# Nanobody replacements at the surface of a probable glycine cleavage system H protein

The surface covered by the starting nanobody comprised two helical segments, a strand and neighbouring loops of the target, a probable glycine cleavage system H protein from unclassified Theionarchaea. All structures and binding effects described here were computed rather than measured.

Target sequence: MKISDFEMPEGLYYSESYAWVKREGDLVRIGVIDFAVKLAGKIEYVDLPLYGEHFEKDEIFGTVESGKWVGEMIMPVSGEIADTNTPLLKNPSLVYDDPYGEGWLIVVNPDNMDDVSLLMSNPEEIKAWLKKEIKAAEKVKK

Starting nanobody: QVQLVESGGGLVQAGGSLRLSCAASGSILSRNNVGWYRQAPGKQRELVAAILLRIFTGYADSVKGRFTLSRDNAKNTVYLQMNSLKPEDTAVYYCNVQDTREYWGQGTQVTVSS

A model of the two together, with the target as the first chain:
Amino acid sequence: MKISDFEMPEGLYYSESYAWVKREGDLVRIGVIDFAVKLAGKIEYVDLPLYGEHFEKDEIFGTVESGKWVGEMIMPVSGEIADTNTPLLKNPSLVYDDPYGEGWLIVVNPDNMDDVSLLMSNPEEIKAWLKKEIKAAEKVKK
Amino acid sequence: QVQLVESGGGLVQAGGSLRLSCAASGSILSRNNVGWYRQAPGKQRELVAAILLRIFTGYADSVKGRFTLSRDNAKNTVYLQMNSLKPEDTAVYYCNVQDTREYWGQGTQVTVSS
Repeated sequence: MKISDFEMPEGLYYSESYAWVKREGDLVRIGVIDFAVKLAGKIEYVDLPLYGEHFEKDEIFGTVESGKWVGEMIMPVSGEIADTNTPLLKNPSLVYDDPYGEGWLIVVNPDNMDDVSLLMSNPEEIKAWLKKEIKAAEKVKK
Repeated sequence: QVQLVESGGGLVQAGGSLRLSCAASGSILSRNNVGWYRQAPGKQRELVAAILLRIFTGYADSVKGRFTLSRDNAKNTVYLQMNSLKPEDTAVYYCNVQDTREYWGQGTQVTVSS
């Protein structure tokens, strides 16, 4: 689905910290939503965790950096890192150019897969939430 | 009605440090855009540092590496740690919070002498 000019694919889960989450068997793939990366601008640098590191929900697991902004990436569910998108170290702009595809950040083995069900997945809830976030961002002038 | 109260301004010699505080009368800092702006005499107000959409932190180029923005949600307070101060940092510093409405503090004077 598309809200204003921002993509919000169906079949994903979304956190209030602008993460998308896709179930892939017993694992989940995590990246940053289109709205957030477009607000930050073209991504010039990423800092991502190593395989085997564990994070609790709401911990910072990494950063993405544009010319103006440093974004703290917030863990949407507790779990252990099963894979990291190391190509981003050489081509961080993929986060901006293809946030739901090649711009993914991490793959996680969740401590409890049921935690994913607590994230936003209802289309009307997602639409209302993102419209509110877009309006808040428009009030910030540089 | 939200109120923002700045403190921590004053007179300091170049190279010194100050820590500004902005206390809010409600739990609005954790969910909203929060930042510091400054205005020198005869100049337009300019952004100094901000937390945008809870996860993005940005600084004006003139203060990067010298100023650090932080937030204590338990105390409803935002801080601006200002190190290596220069005379050109002299200005009134304003706290700003944006939710459905925009709120400004009354400002705190920072004066950096040579």

Numbering is sequential along each chain and follows no antibody scheme. Each design was made from, and compared with, the running best, initially the starting nanobody.

## CDR2 and the helical face

The nanobody replacements A50D/L52M/F56A/T57I, all in CDR2, greatly decreased predicted affinity. Originally, A50 had grazed target W69, L52 had met L39, W69 and V140, and T57 had formed a backbone hydrogen bond with V70. F56 had rested against target A36, L39, A40, W69 and G71. The variant could not be placed reliably. Removing the ring from this nonpolar patch may have been costly, although its effect was not isolated.

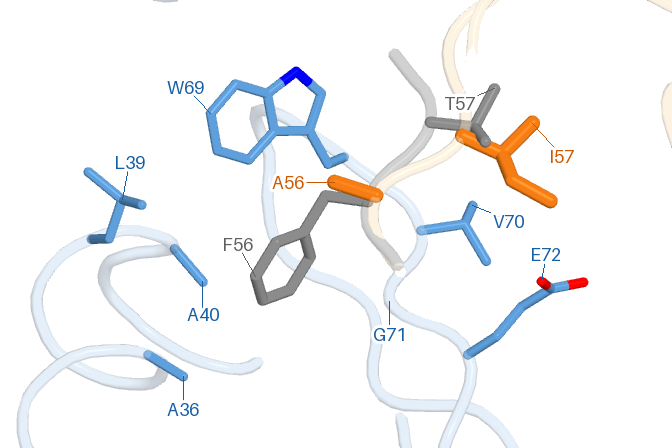
F56A and T57I near target A36, L39, W69 and V70, with old side chains gray, new ones orange and target residues blue. Throughout, dashed lines are the polar contacts of just the one model drawn; the text goes by what most predictions agree on, which may be fewer bonds.

For L52V/L53M, the prediction was better binding. V52 kept target W69 and V140 but gave up L39. M53 retained the leucine's contacts with target Y18, F35, L39 and A137 and added E133, A136 and V140, while nanobody N33 lost its packing against V140. The longer, flexible methionine plausibly fitted the helical face more fully. Both replacements were carried forward.

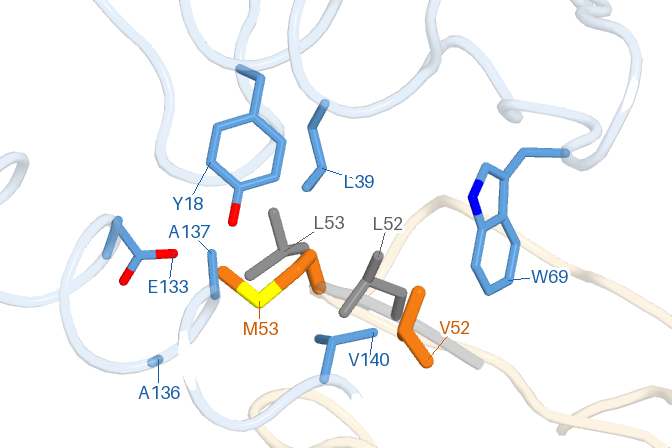
L53M and L52V near target Y18, L39, W69, A136 and V140.

The L29F/T57F design was predicted to bind the target better. Position 29, in CDR1, had no persistent contact with either side chain. F57 preserved the backbone bond to target V70 and added packing against E72, making it the likelier contributor. Both replacements were retained.

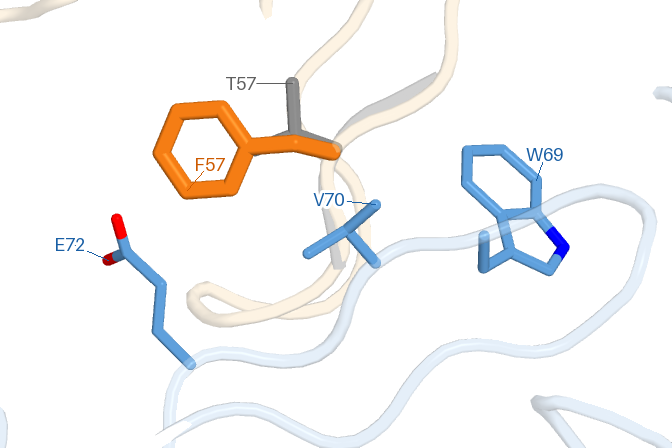
T57F beside target W69, V70 and E72.

R54M/F56Y yielded a binder expected to grip the target much less firmly. R54 had hydrogen-bonded to target Y18 and the E16 backbone and formed a salt bridge with E133, whereas M54 merely lay against E16 and S17. Y56 kept most of the ring's packing and hydrogen-bonded to the target A36 backbone. Nanobody R31 took up a salt bridge with E133, evidently without compensating. Loss of the arginine's polar network was a plausible cause, but the tyrosine may have contributed.

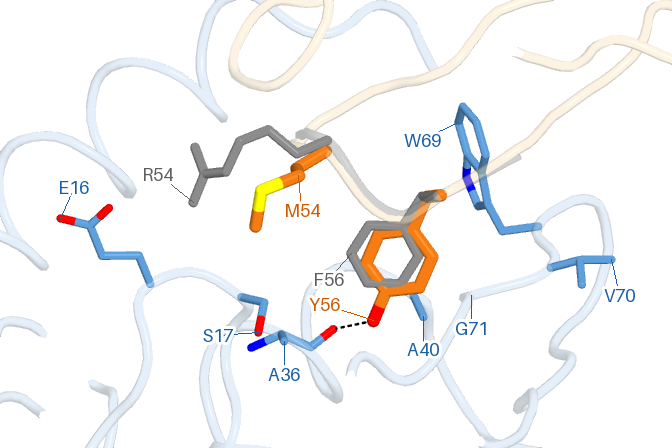
F56Y and R54M near target E16, S17, A36 and W69.

## CDR2 along the target strand

With I55D, predicted binding deteriorated sharply. I55 had packed against target Y18 and shared a backbone hydrogen bond with E72; with aspartate, no dependable complex emerged. This single replacement suggested a need for nonpolar bulk beside Y18, and a negative charge near E72 may have added to the penalty.

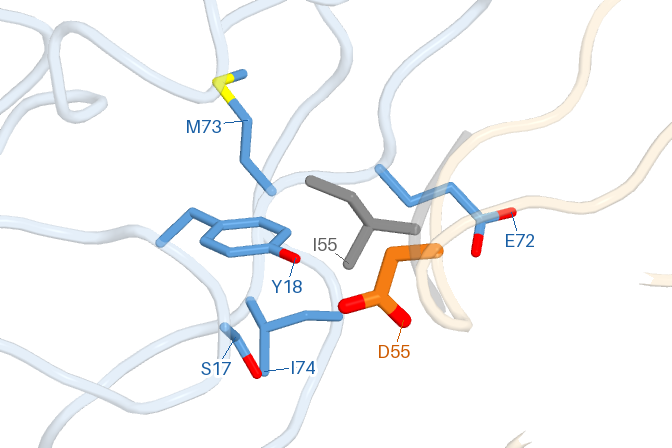
I55D near target S17, Y18, E72 and I74.

V52L/F57T decreased predicted affinity. L52 touched the same target residues as valine, W69 and V140. T57 kept the backbone bond to target V70 but lost E72, and nanobody F56 lost contact with W69. This was consistent with a useful ring at position 57, though the two reversions were not separated.

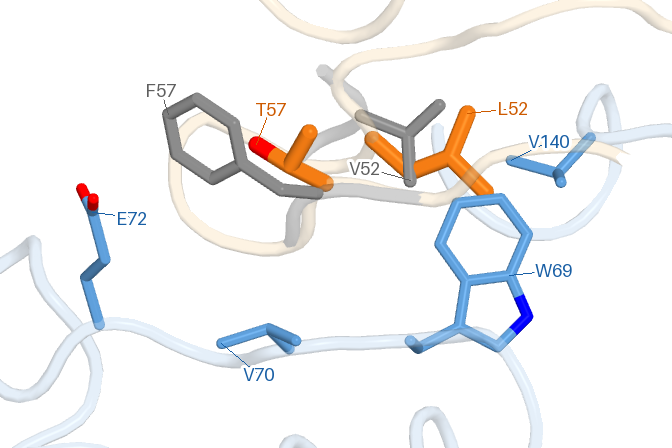
F57T and V52L near target W69, V70, E72 and V140.

For N33T/F56V, the prediction was far worse binding. N33, in CDR1, had only brushed target V140, whereas F56 had spanned the patch from A36 to G71. No reliable binding geometry was found. Valine was probably too small to stand in for the ring, although an effect of T33 could not be excluded.

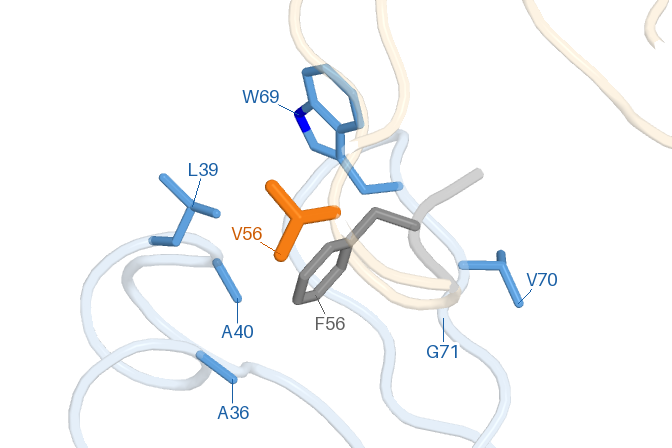
F56V near target A36, L39, A40, W69 and G71.

The V52G/M53T/I55V/F57L design was predicted to bind much more weakly. Every replacement shrank a side chain that had touched the target: at W69 and V140, the helical face, Y18 and E72, respectively. The model gave no trustworthy complex, perhaps because too much nonpolar surface had been removed at once.

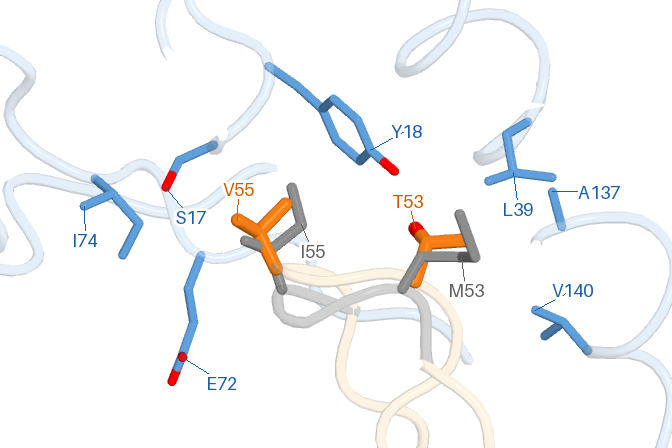
M53T and I55V near target Y18, L39, E72, A137 and V140.

M53K/F56I/F57R/G58S yielded a binder expected to hold the target far less firmly, and its placement was uncertain. Lysine brought charge to the largely nonpolar site of M53, and the rings facing target W69 and E72 were both removed. Serine added a side chain where G58 had skimmed target K68 and W69. Any of these could have interfered.

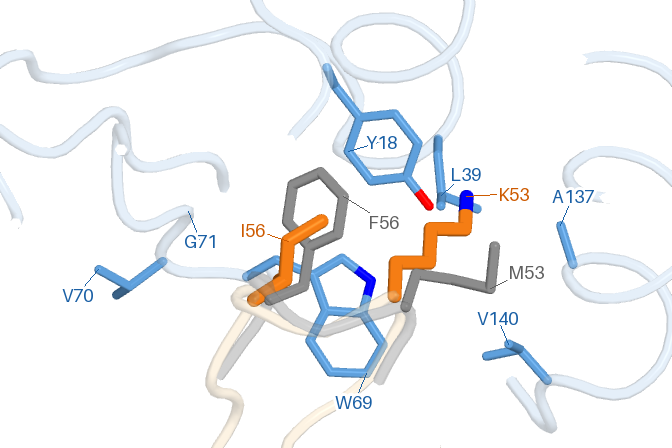
M53K and F56I, with the variant laid onto the earlier design's pose, near target Y18, L39, W69 and V140.

## The W69 flank and outlying positions

With A50Q, predicted binding improved. Alanine had scarcely reached target W69, but glutamine packed against it and hydrogen-bonded to the K141 backbone. A salt bridge also appeared between nanobody framework R71 and target E72. A longer side chain with a neutral polar tip apparently suited this flank, and Q50 joined the running best.

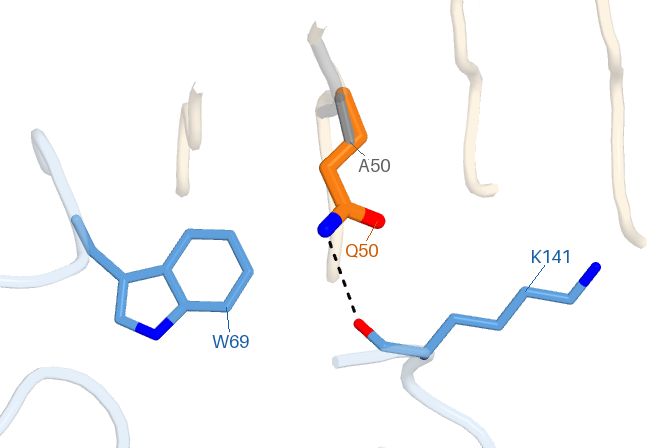
A50Q beside target W69 and K141.

Q50L/V52I/I55R/F57V greatly decreased predicted affinity, leaving no credible complex. Leucine could not supply Q50's hydrogen bond, and isoleucine added bulk where V52 had met target W69 and V140. Arginine replaced the nonpolar partner of target Y18, and valine removed the ring beside E72. The individual effects were unresolved.

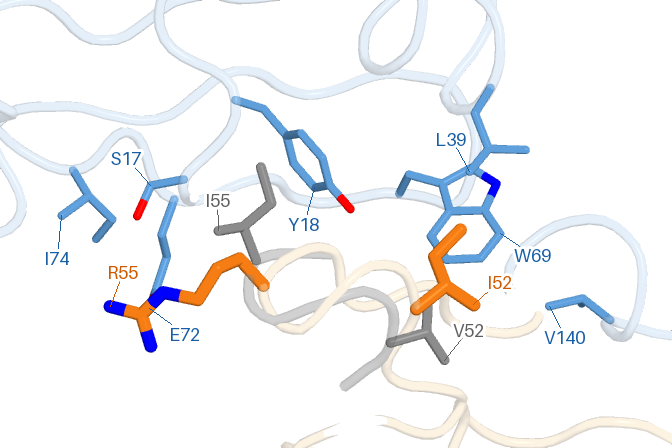
I55R and V52I near target Y18, W69, E72 and V140.

For R31K/Y59V/D99L/T100D, the prediction was better binding. These positions, in CDR1 (31), CDR2 (59) and CDR3 (99 and 100), had no lasting target contact in either the running best or the variant. Nanobody I55 gained packing against target E72, while nanobody E102 lost a salt bridge with K141. The contacts did not clearly explain the gain. All four replacements were carried forward.

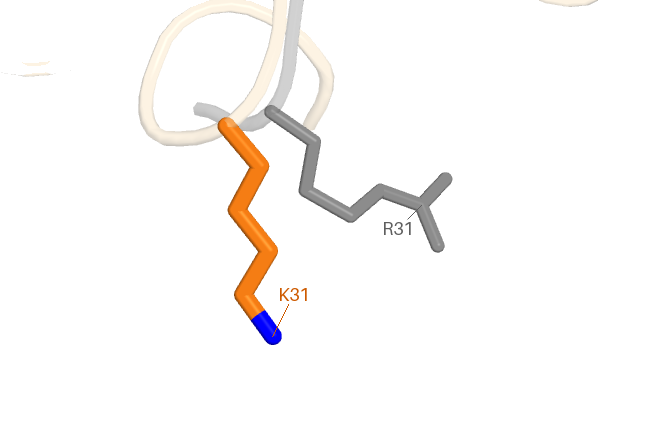
R31K, with no target residue close enough to be drawn.

## The CDR2 contact surface as a whole

The Q50A/V52L/M53L/F57T design, which restored the starting residues at these positions, was predicted to bind far worse. A50 still touched target W69, as Q50 had, by now without its K141 bond. L52 regained target L39, and nanobody N33 regained V140, but L53 lost E133, A136 and V140. Nanobody positions 55, 57 and 71 all lost their side-chain contacts with target E72. The result supported the joint value of the earlier CDR2 replacements.

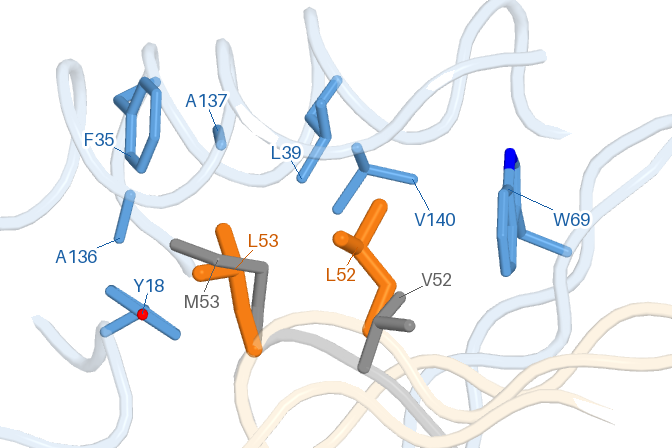
M53L and V52L near target Y18, F35, L39, W69 and V140.

Q50R/I55A/F56Y/G58N yielded a binder expected to grip much less firmly, with no reliable placement. Arginine introduced charge beside target W69, and alanine removed the bulk that had met Y18 and E72. Tyrosine added a hydroxyl at the A36 patch, and asparagine enlarged position 58 near K68. No single cause could be assigned.

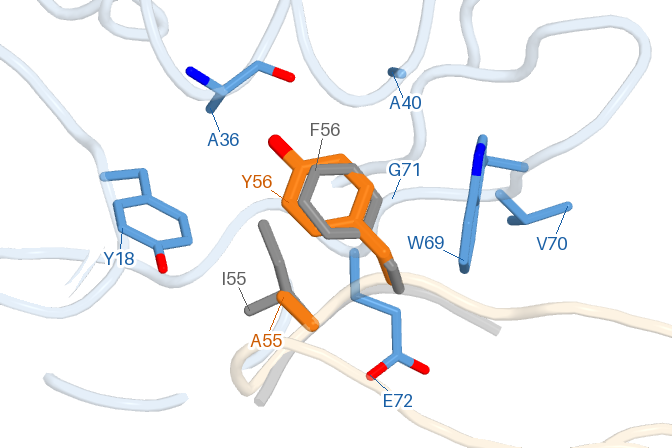
F56Y and I55A near target Y18, A36, W69 and E72.

With F56Y/F57W, predicted binding deteriorated. Y56 again exchanged packing against target A36 for a hydrogen bond to its backbone. W57 kept the V70 backbone bond and E72 contact and added packing against V70, but nanobody I55 lost E72. The hydroxyl may have suited its nonpolar surroundings poorly, or the larger indole may have shifted the loop.

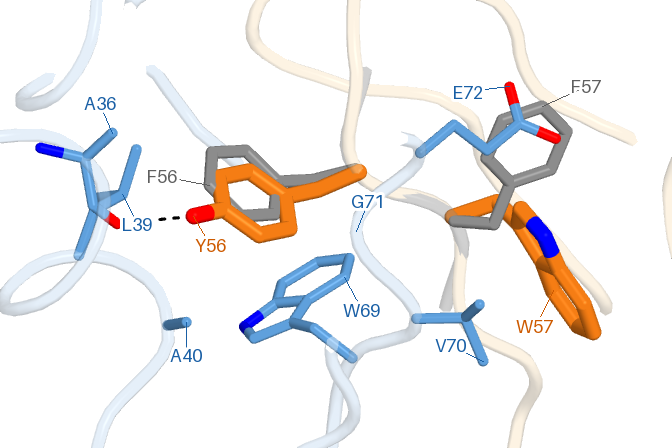
F56Y and F57W near target A36, L39, W69, V70 and E72.

## The final interface

The best design overall carried L29F/R31K/A50Q/L52V/L53M/T57F/Y59V/D99L/T100D. Its predicted binding was far better than that of the starting nanobody, and its interface was modelled with confidence.

Final nanobody: QVQLVESGGGLVQAGGSLRLSCAASGSIFSKNNVGWYRQAPGKQRELVAQIVMRIFFGVADSVKGRFTLSRDNAKNTVYLQMNSLKPEDTAVYYCNVQLDREYWGQGTQVTVSS

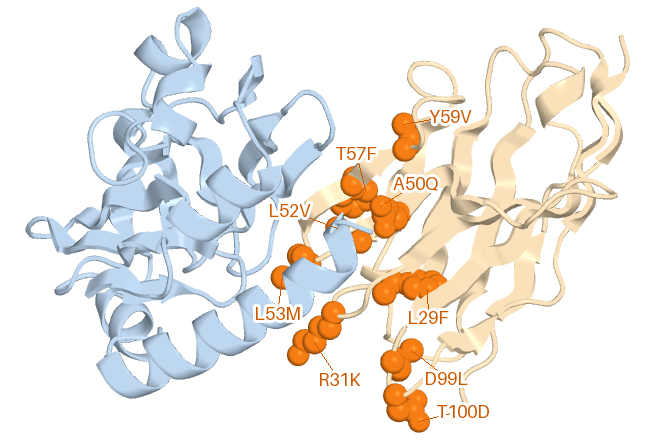
The whole final complex, with the target pale blue, the binder pale orange and side chains that differ from the start as orange spheres.

The predictions favored an interface carried by CDR2, with framework K64 and R71 engaging the target G67 backbone and E72, respectively. The preferred binder had glutamine at 50 and a compact valine at 52 against target W69, a flexible methionine at 53 across the helical face, and arginine at 54 for E16, Y18 and E133. It had isoleucine at 55 beside target Y18, phenylalanine at 56 between L39 and W69, and phenylalanine at 57 beside E72, with the backbones of 55 and 57 bonded to the target strand.

The predictions most directly disfavored aspartate at 55. They also argued against shrinking or charging the nonpolar core and against removing R54, and every design that replaced F56, even with tyrosine, fared worse. Those preferences were less certain because they rested on combined replacements.